The target is a TfoX N-terminal domain-containing protein: MPYTEATIQRIREILQQKGADFYEKAMFGGICFMVDDKMLCACKIDKDTKEDRLMCRLSPQASEEALKQDGITPMDFTGKSMKGYIYVEAAAFASTRDLNHWLQLCLDYNPLAKASKKAK

Our starting antibody Fv, numbered sequentially along each chain: VH: EVQLVQSGAEVKKPGSSVKVSCKASGGSLRDYTDSWVRQAPGQGLEWMGVINLYFDVTNYAQKFQGRVTITADESTSTAYMELSSLRSEDTAVYYCARGHLAYNLNFLQYWGQGTLVTVSS VL: NFMLTQPHSVSESPGKTVTISCTRSSGSISSDYVQWYQQRPGSAPTTVIYEDNKRPSGVPDRFSGSIDSSSNSASLTISGLKTEDEADYYCQSQKNHKLFLVFGGGTKLTVL

Co-folded model of the target and the binder:
Amino acid sequence: MPYTEATIQRIREILQQKGADFYEKAMFGGICFMVDDKMLCACKIDKDTKEDRLMCRLSPQASEEALKQDGITPMDFTGKSMKGYIYVEAAAFASTRDLNHWLQLCLDYNPLAKASKKAK
Amino acid sequence: EVQLVQSGAEVKKPGSSVKVSCKASGGSLRDYTDSWVRQAPGQGLEWMGVINLYFDVTNYAQKFQGRVTITADESTSTAYMELSSLRSEDTAVYYCARGHLAYNLNFLQYWGQGTLVTVSS
Amino acid sequence: NFMLTQPHSVSESPGKTVTISCTRSSGSISSDYVQWYQQRPGSAPTTVIYEDNKRPSGVPDRFSGSIDSSSNSASLTISGLKTEDEADYYCQSQKNHKLFLVFGGGTKLTVL
């Protein structure tokens, strides 16, 4: 799979410590962490940097604040930013404190996020 | 294994519209990216646009912006491509193609059989 | 925007090896994944290579894909050519990781 197993294990451990009920699904050329059948975050190796990169689903407000930080970019599949979706570069989640921060922001938004239809 | 079945050939007059359907055997449309690609007689493949239901986005090649609309009906596992203001240059075989979201978003894994659209006066 | 340039045609004898090139006009070929599609006359395209060098299930291992950053190109290599390999071949990439596809002009492979 096009991601670092160590990074996936770091995410698993933090989500377990936070008591999240999650499962993993292969998506977007990487791995997606699902909570309440909604995407929480995803991870894959970025082809340009050769490092793991997170895709995080945040509230519009939290994503707007996050985009002011180094190593945070908008998700723009169509050439326009998709509100609430950001990319987090490896340096921005290198420490456990930083990774914990991003995952908590994802968990804070997840109950409010619109569900896509069942993942079947 | 996914099979994509498209609607039948159509003959259209200039200035009219055509709507081509693409129905998949099984699976959820939300697990796929659905792209439309055309091929004029004796010519190469030309990408027209894409729909992705998971992110609720569409994107169109600039050449077709304003004339093409791609939609989907998840209840019937069917995607549609509508091309308006037809002209003779739009005579082509129109393909739908889908890639599973487990892969990169621009991989066209499965292809429909093609729909010939002929535009003549 | 960029273009993908392929030779118009290539030919080779059964049992031999052929390589079809796909050169990117601007930006790096390595920045985005390259796919290869086969189209036999009168048929829809099918995938023979995805993500630069991977084969879908059912595609024989005599089909291989590669990337050459120095020439800014991708290549499809077919070894042990069979007459059934006679087809048009298209490379395809994407614009800067976006939902925007770019096709090469296509290469007609003749097996003589």

Every structure and every effect on binding here is a computed estimate, presumably reasonable but never measured.

## Candidate 1

With VH N59H and VL S31V introduced, the predicted affinity for the target holds about steady. VH His59 rests against target Thr78, much as the asparagine does. VL Val31 trades serine's hydrogen bond to target Asp48 for simple packing, while the backbone of VL Asp32 gains a hydrogen bond to target Lys47. Perhaps loss and gain cancel. The starting design remains our incumbent, the one on which we build the next candidate.

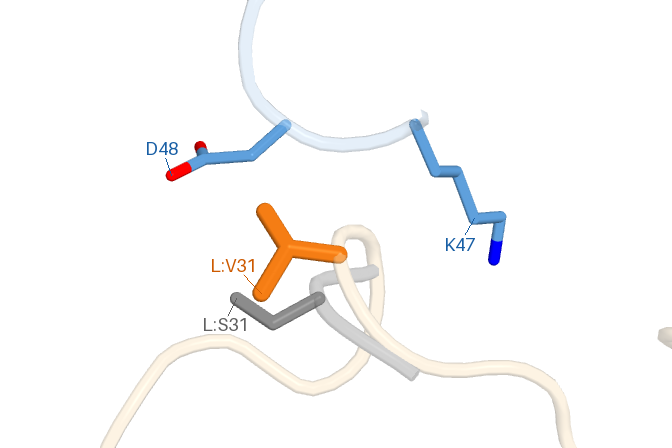
VL S31V, with the old side chain in gray, the new one in orange, and target Lys47 and Asp48 in blue. Each close-up shows one of several predicted models, with close polar atoms joined by dashes; some don't hold up in repeat predictions, and the text doesn't count them.

## Candidate 2

Following VH Y103R/L105P, the modelled complex shows severely impaired binding. In the incumbent's CDR-H3, VH Tyr103 forms a backbone hydrogen bond with target Gly29, and VH Leu105 lies against target Phe77. The candidate cannot be placed reliably on the target, so we have no new contacts to inspect and cannot say which replacement is responsible. We keep neither.

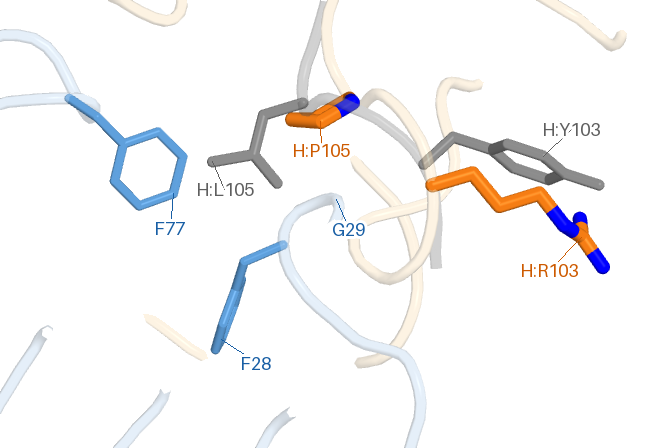
VH Y103R/L105P beside target Phe28, Gly29 and Phe77.

## Candidate 3

The model suggests that VH T58S/N59F with VL K98E leaves affinity lower than before. Both VH positions start beside target Thr78, while VL Lys98 forms a salt bridge with target Asp76 and leans on target Phe77. The new arrangement is too uncertain to read. Putting a negative glutamate next to an aspartate is a plausible cost, although it comes with two other changes. The incumbent stays.

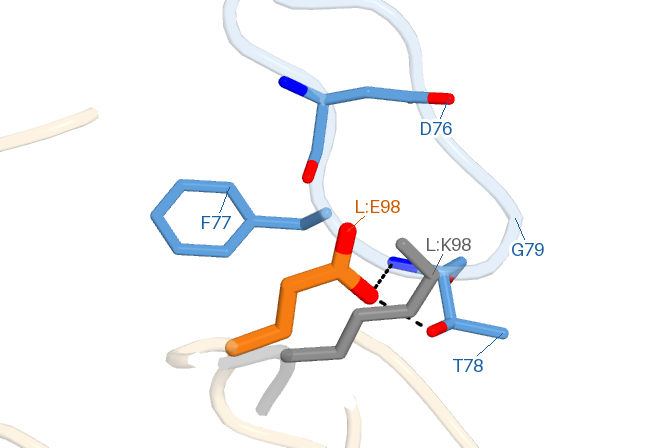
VL K98E with the target loop from Asp76 to Gly79.

## Candidate 4

According to the structural model, VH D31H/V57M with VL K98N greatly decreases binding. Beforehand, VH Asp31 has no stable partner, and VH Val57 touches target Thr78 and Met82. Again we get no trustworthy geometry. This candidate and the previous one both remove the positive charge facing target Asp76, which hints that the charge matters without proving it. We set this one aside too.

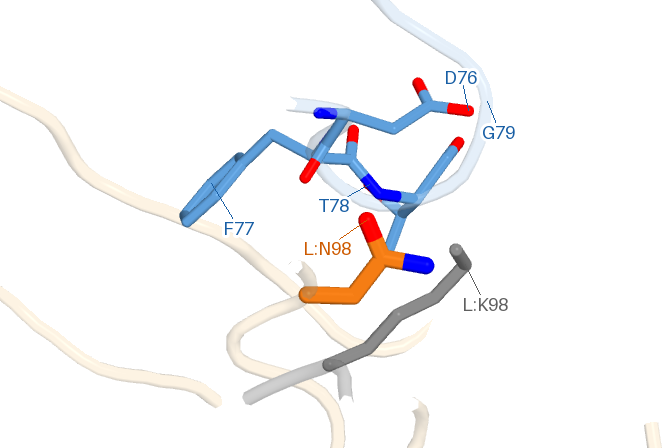
VL K98N near target Asp76, Phe77, Thr78 and Gly79.

## Candidate 5

With VL S30Y introduced, the computed affinity falls. This CDR-L1 position keeps its backbone hydrogen bond to target Lys47, and the tyrosine adds both a hydrogen bond and packing with target Lys50. Other contacts appear elsewhere, so the contacts do not explain the decline. Notice that a busier interface need not be a better one. We keep the serine.

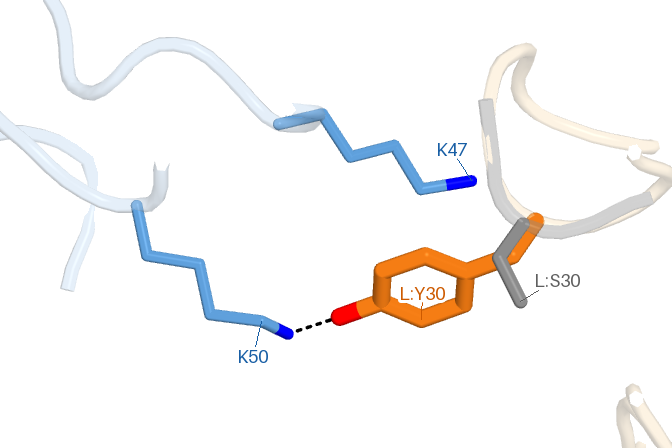
VL S30Y alongside target Lys47 and Lys50.

## Candidate 6

Following VH Y54F, the complex is predicted to show improved binding. Tyrosine at this CDR-H2 position touches target Met27 and Phe28; phenylalanine instead settles among target Met27, Met34 and Met39. Its neighbor, VH Phe55, now reaches target Met39 too, although VH Val57 leaves target Thr78 and VH Tyr103 loses its bond to target Gly29.

All we have removed is a hydroxyl. A polar group is costly to bury without a partner, so this methionine-rich patch probably prefers the bare ring. This candidate becomes the incumbent.

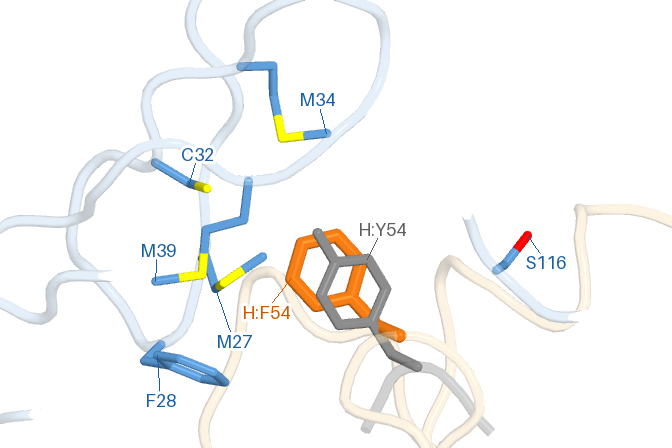
VH Y54F among target residues including Met27, Phe28, Met34 and Met39.

## Candidate 7

The model suggests that VH L105P with VL H97R leaves affinity roughly where it was. The proline keeps leucine's current contact with target Phe28 and also meets target Phe77, so it can fit, at least in this setting. VL Arg97 exchanges histidine's hydrogen bond to target Asp48 for salt bridges to target Asp46 and Asp48, but approaches the positive target Arg53. That repulsion, or a cost from the proline, may offset the bridges. The incumbent is unchanged.

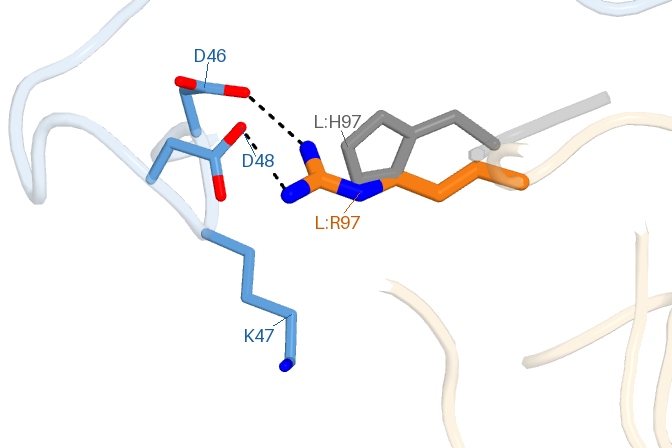
VL H97R with target Asp46, Lys47 and Asp48.

## Candidate 8

According to the structural model, VH N59Y/L101F with VL D32S sharply decreases binding. VH Tyr59 still meets target Thr78. VH Phe101 preserves leucine's contact with target Met27 and backbone bond to target Phe28, and now packs against the latter too. VL Ser32 makes a backbone hydrogen bond to target Lys47, which the aspartate only grazes. VL Lys98 does slip off target Phe77, but little here accounts for so large a drop. We carry none of these forward.

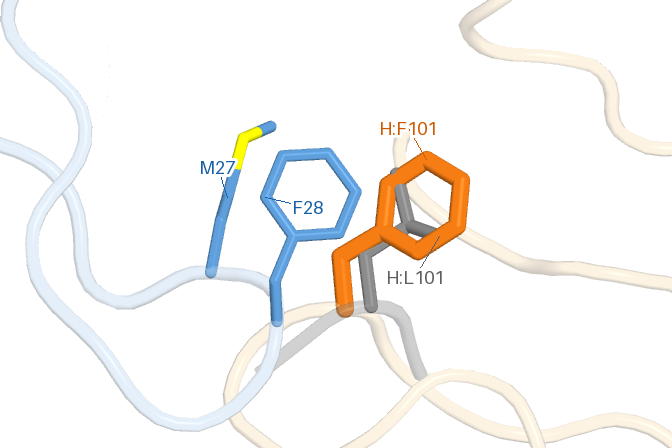
VH L101F next to target Met27 and Phe28.

## Candidate 9

With VH A102K and VL K98R introduced, the expected affinity rises. VH Lys102 does what alanine does, touching target Ala26 and bonding to the backbone of target Gly29. The visible difference is in CDR-L3. In the incumbent, VL Lys98 now just rests on target Phe77, whereas arginine also reaches target Gly79 and restores the salt bridge to target Asp76. Its broad charged tip may suit this loop, though we cannot separate the two replacements. Both enter the incumbent.

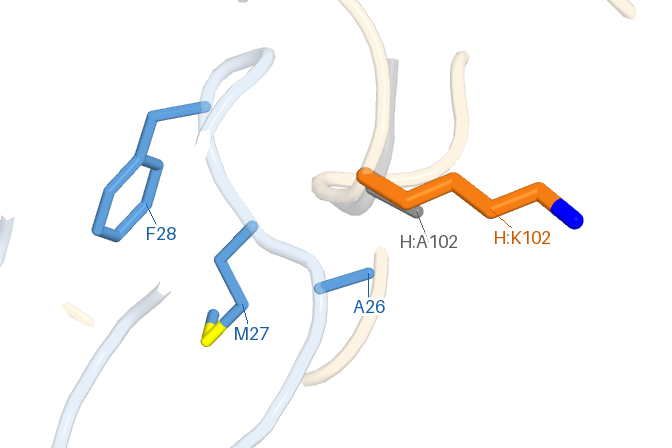
VH A102K beside target Ala26, Met27 and Phe28.

## Candidate 10

Following VH N52L and VL H97R/F100N, the modelled complex shows stronger binding. VH Asn52 has no lasting contact, but leucine brings a nonpolar surface against target Phe77. VL Arg97 gives up histidine's bond to target Asp48 and this time bridges target Asp46 and Glu89, still close to target Arg53. VL position 100 has no steady partner before or after. The added packing and charge pairing could both contribute, and all three replacements join the incumbent.

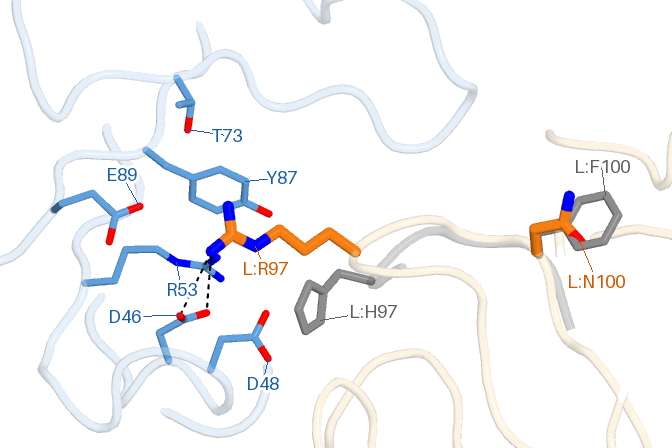
VL H97R/F100N with target residues including Asp46, Asp48, Arg53 and Glu89.

## Candidate 11

The model suggests that VH N104D with VL N96P leaves affinity higher than before. VH Asn104 hydrogen-bonds to target Lys44; aspartate, nearly the same shape but negative, turns that into a salt bridge. VL Pro96 gives up a glancing contact with target Asp48, and VL Ser31 loses its hydrogen bond to the same residue. The new bridge is the simplest explanation, although proline might also stiffen CDR-L3. This is our new incumbent.

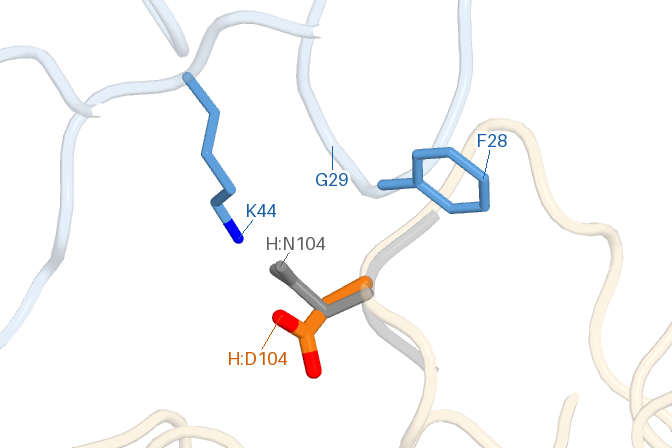
VH N104D with target Phe28, Gly29 and Lys44.

## Candidate 12

According to the structural model, VH F55I with VL Y33V weakens binding drastically. VH Phe55 nestles among target Phe28, Met39, Met75, Phe77, Met82 and Tyr85. Of these, the smaller isoleucine reaches only Phe77 and Tyr85, and VH Leu52 also loses its hold on target Phe77. VL Val33 still touches target Lys47, as the tyrosine does. An underfilled hydrophobic pocket is therefore the likelier cause, and we retain both aromatic residues.

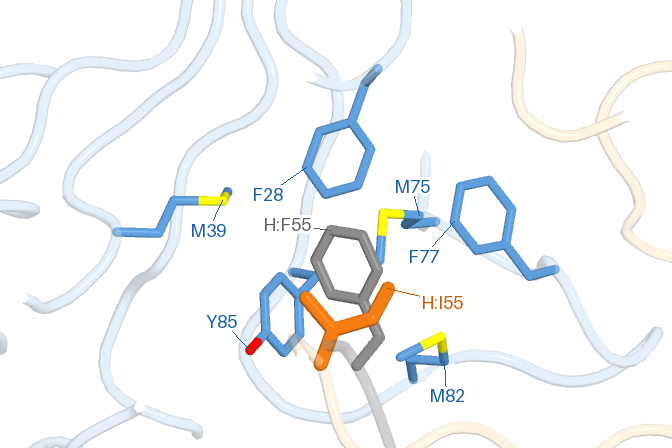
VH F55I amid target Phe28, Met39, Met75, Phe77, Met82 and Tyr85.

## Candidate 13

With VH S28Y/N59I introduced, the predicted affinity drops. Neither residue at VH position 28 engages the target consistently, and VH Ile59 sits against target Thr78 just as asparagine does. The losses lie elsewhere, including the bridge from VH Asp104 to target Lys44 and the backbone bond from VH Tyr103 to target Gly29. The effect may thus be indirect. The incumbent stands.

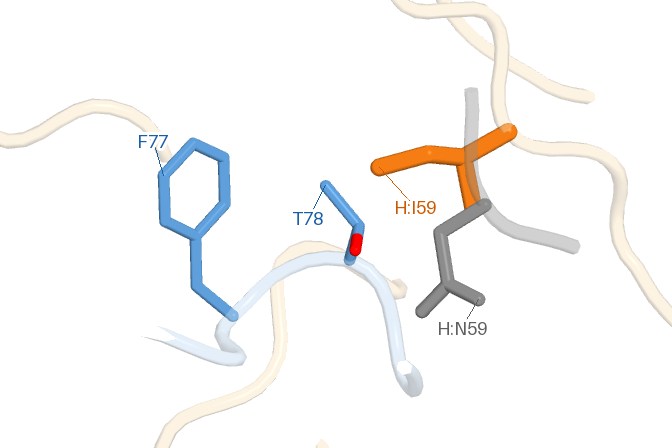
VH N59I near target Phe77 and Thr78.

## Candidate 14

Following VH V57Y and VL D52W, the computed complex shows much poorer binding. VH Val57 touches target Met82, while the bulkier tyrosine lies against target Phe77 and Thr78 instead. In CDR-L2, VL Asp52 has a salt bridge to target Lys47, which the neutral tryptophan merely brushes. VL Ser30 also loses its bond to that lysine, and VL Arg97 its bridge to target Asp46. Broken charge pairs plausibly contribute, as may the added bulk. We keep the incumbent.

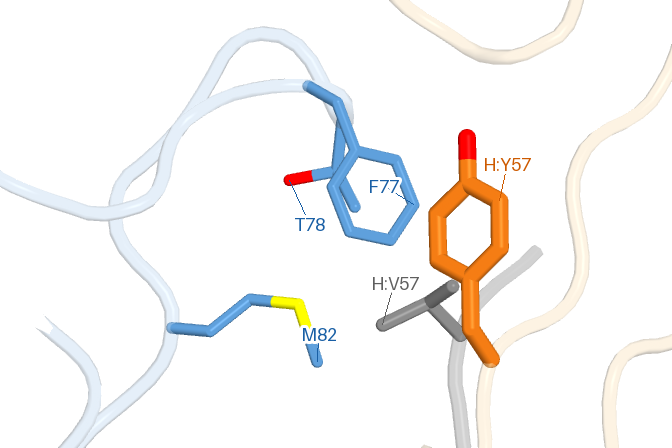
VH V57Y beside target Phe77, Thr78 and Met82.

## What this target wants

Our best design is candidate 11, carrying VH N52L/Y54F/A102K/N104D and VL N96P/H97R/K98R/F100N. It is predicted to bind far better than the start, with a confidently modelled interface.

Here is its sequence: VH: EVQLVQSGAEVKKPGSSVKVSCKASGGSLRDYTDSWVRQAPGQGLEWMGVILLFFDVTNYAQKFQGRVTITADESTSTAYMELSSLRSEDTAVYYCARGHLKYDLNFLQYWGQGTLVTVSS VL: NFMLTQPHSVSESPGKTVTISCTRSSGSISSDYVQWYQQRPGSAPTTVIYEDNKRPSGVPDRFSGSIDSSSNSASLTISGLKTEDEADYYCQSQKPRRLNLVFGGGTKLTVL

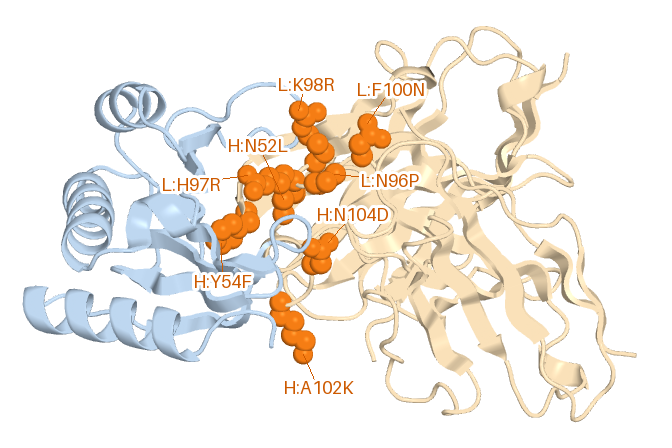
The final complex, with the target in pale blue, the binder in pale orange, and side chains that differ from the start as orange spheres.

The predictions favor a hydrophobic center built on CDR-H2. That means phenylalanine at VH 55 to fill the target's pocket of methionines and aromatic rings, and phenylalanine rather than tyrosine at VH 54, the only gain we can assign to a single replacement. Leucines at VH 52, VH 105 and VL 99 gather around target Phe77, while the backbone of VH 101 to 103 pairs with target Phe28 and Gly29.

Around that center, they favor complementary charges: aspartates at VH 104 and VL 52 for target Lys44 and Lys47, arginine at VL 97 for target Asp46 and Glu89, and arginine at VL 98 for target Asp76. These preferences are inferred from replacements made in groups.

With the same caution, the predictions argue against shrinking VH Phe55 or removing the charge at VL 52 or VL 98. They also give us no reason to add rings for the sake of contact: every candidate that puts tyrosine or phenylalanine at VL 30 or at VH 28, 57, 59 or 101 is expected to bind less well.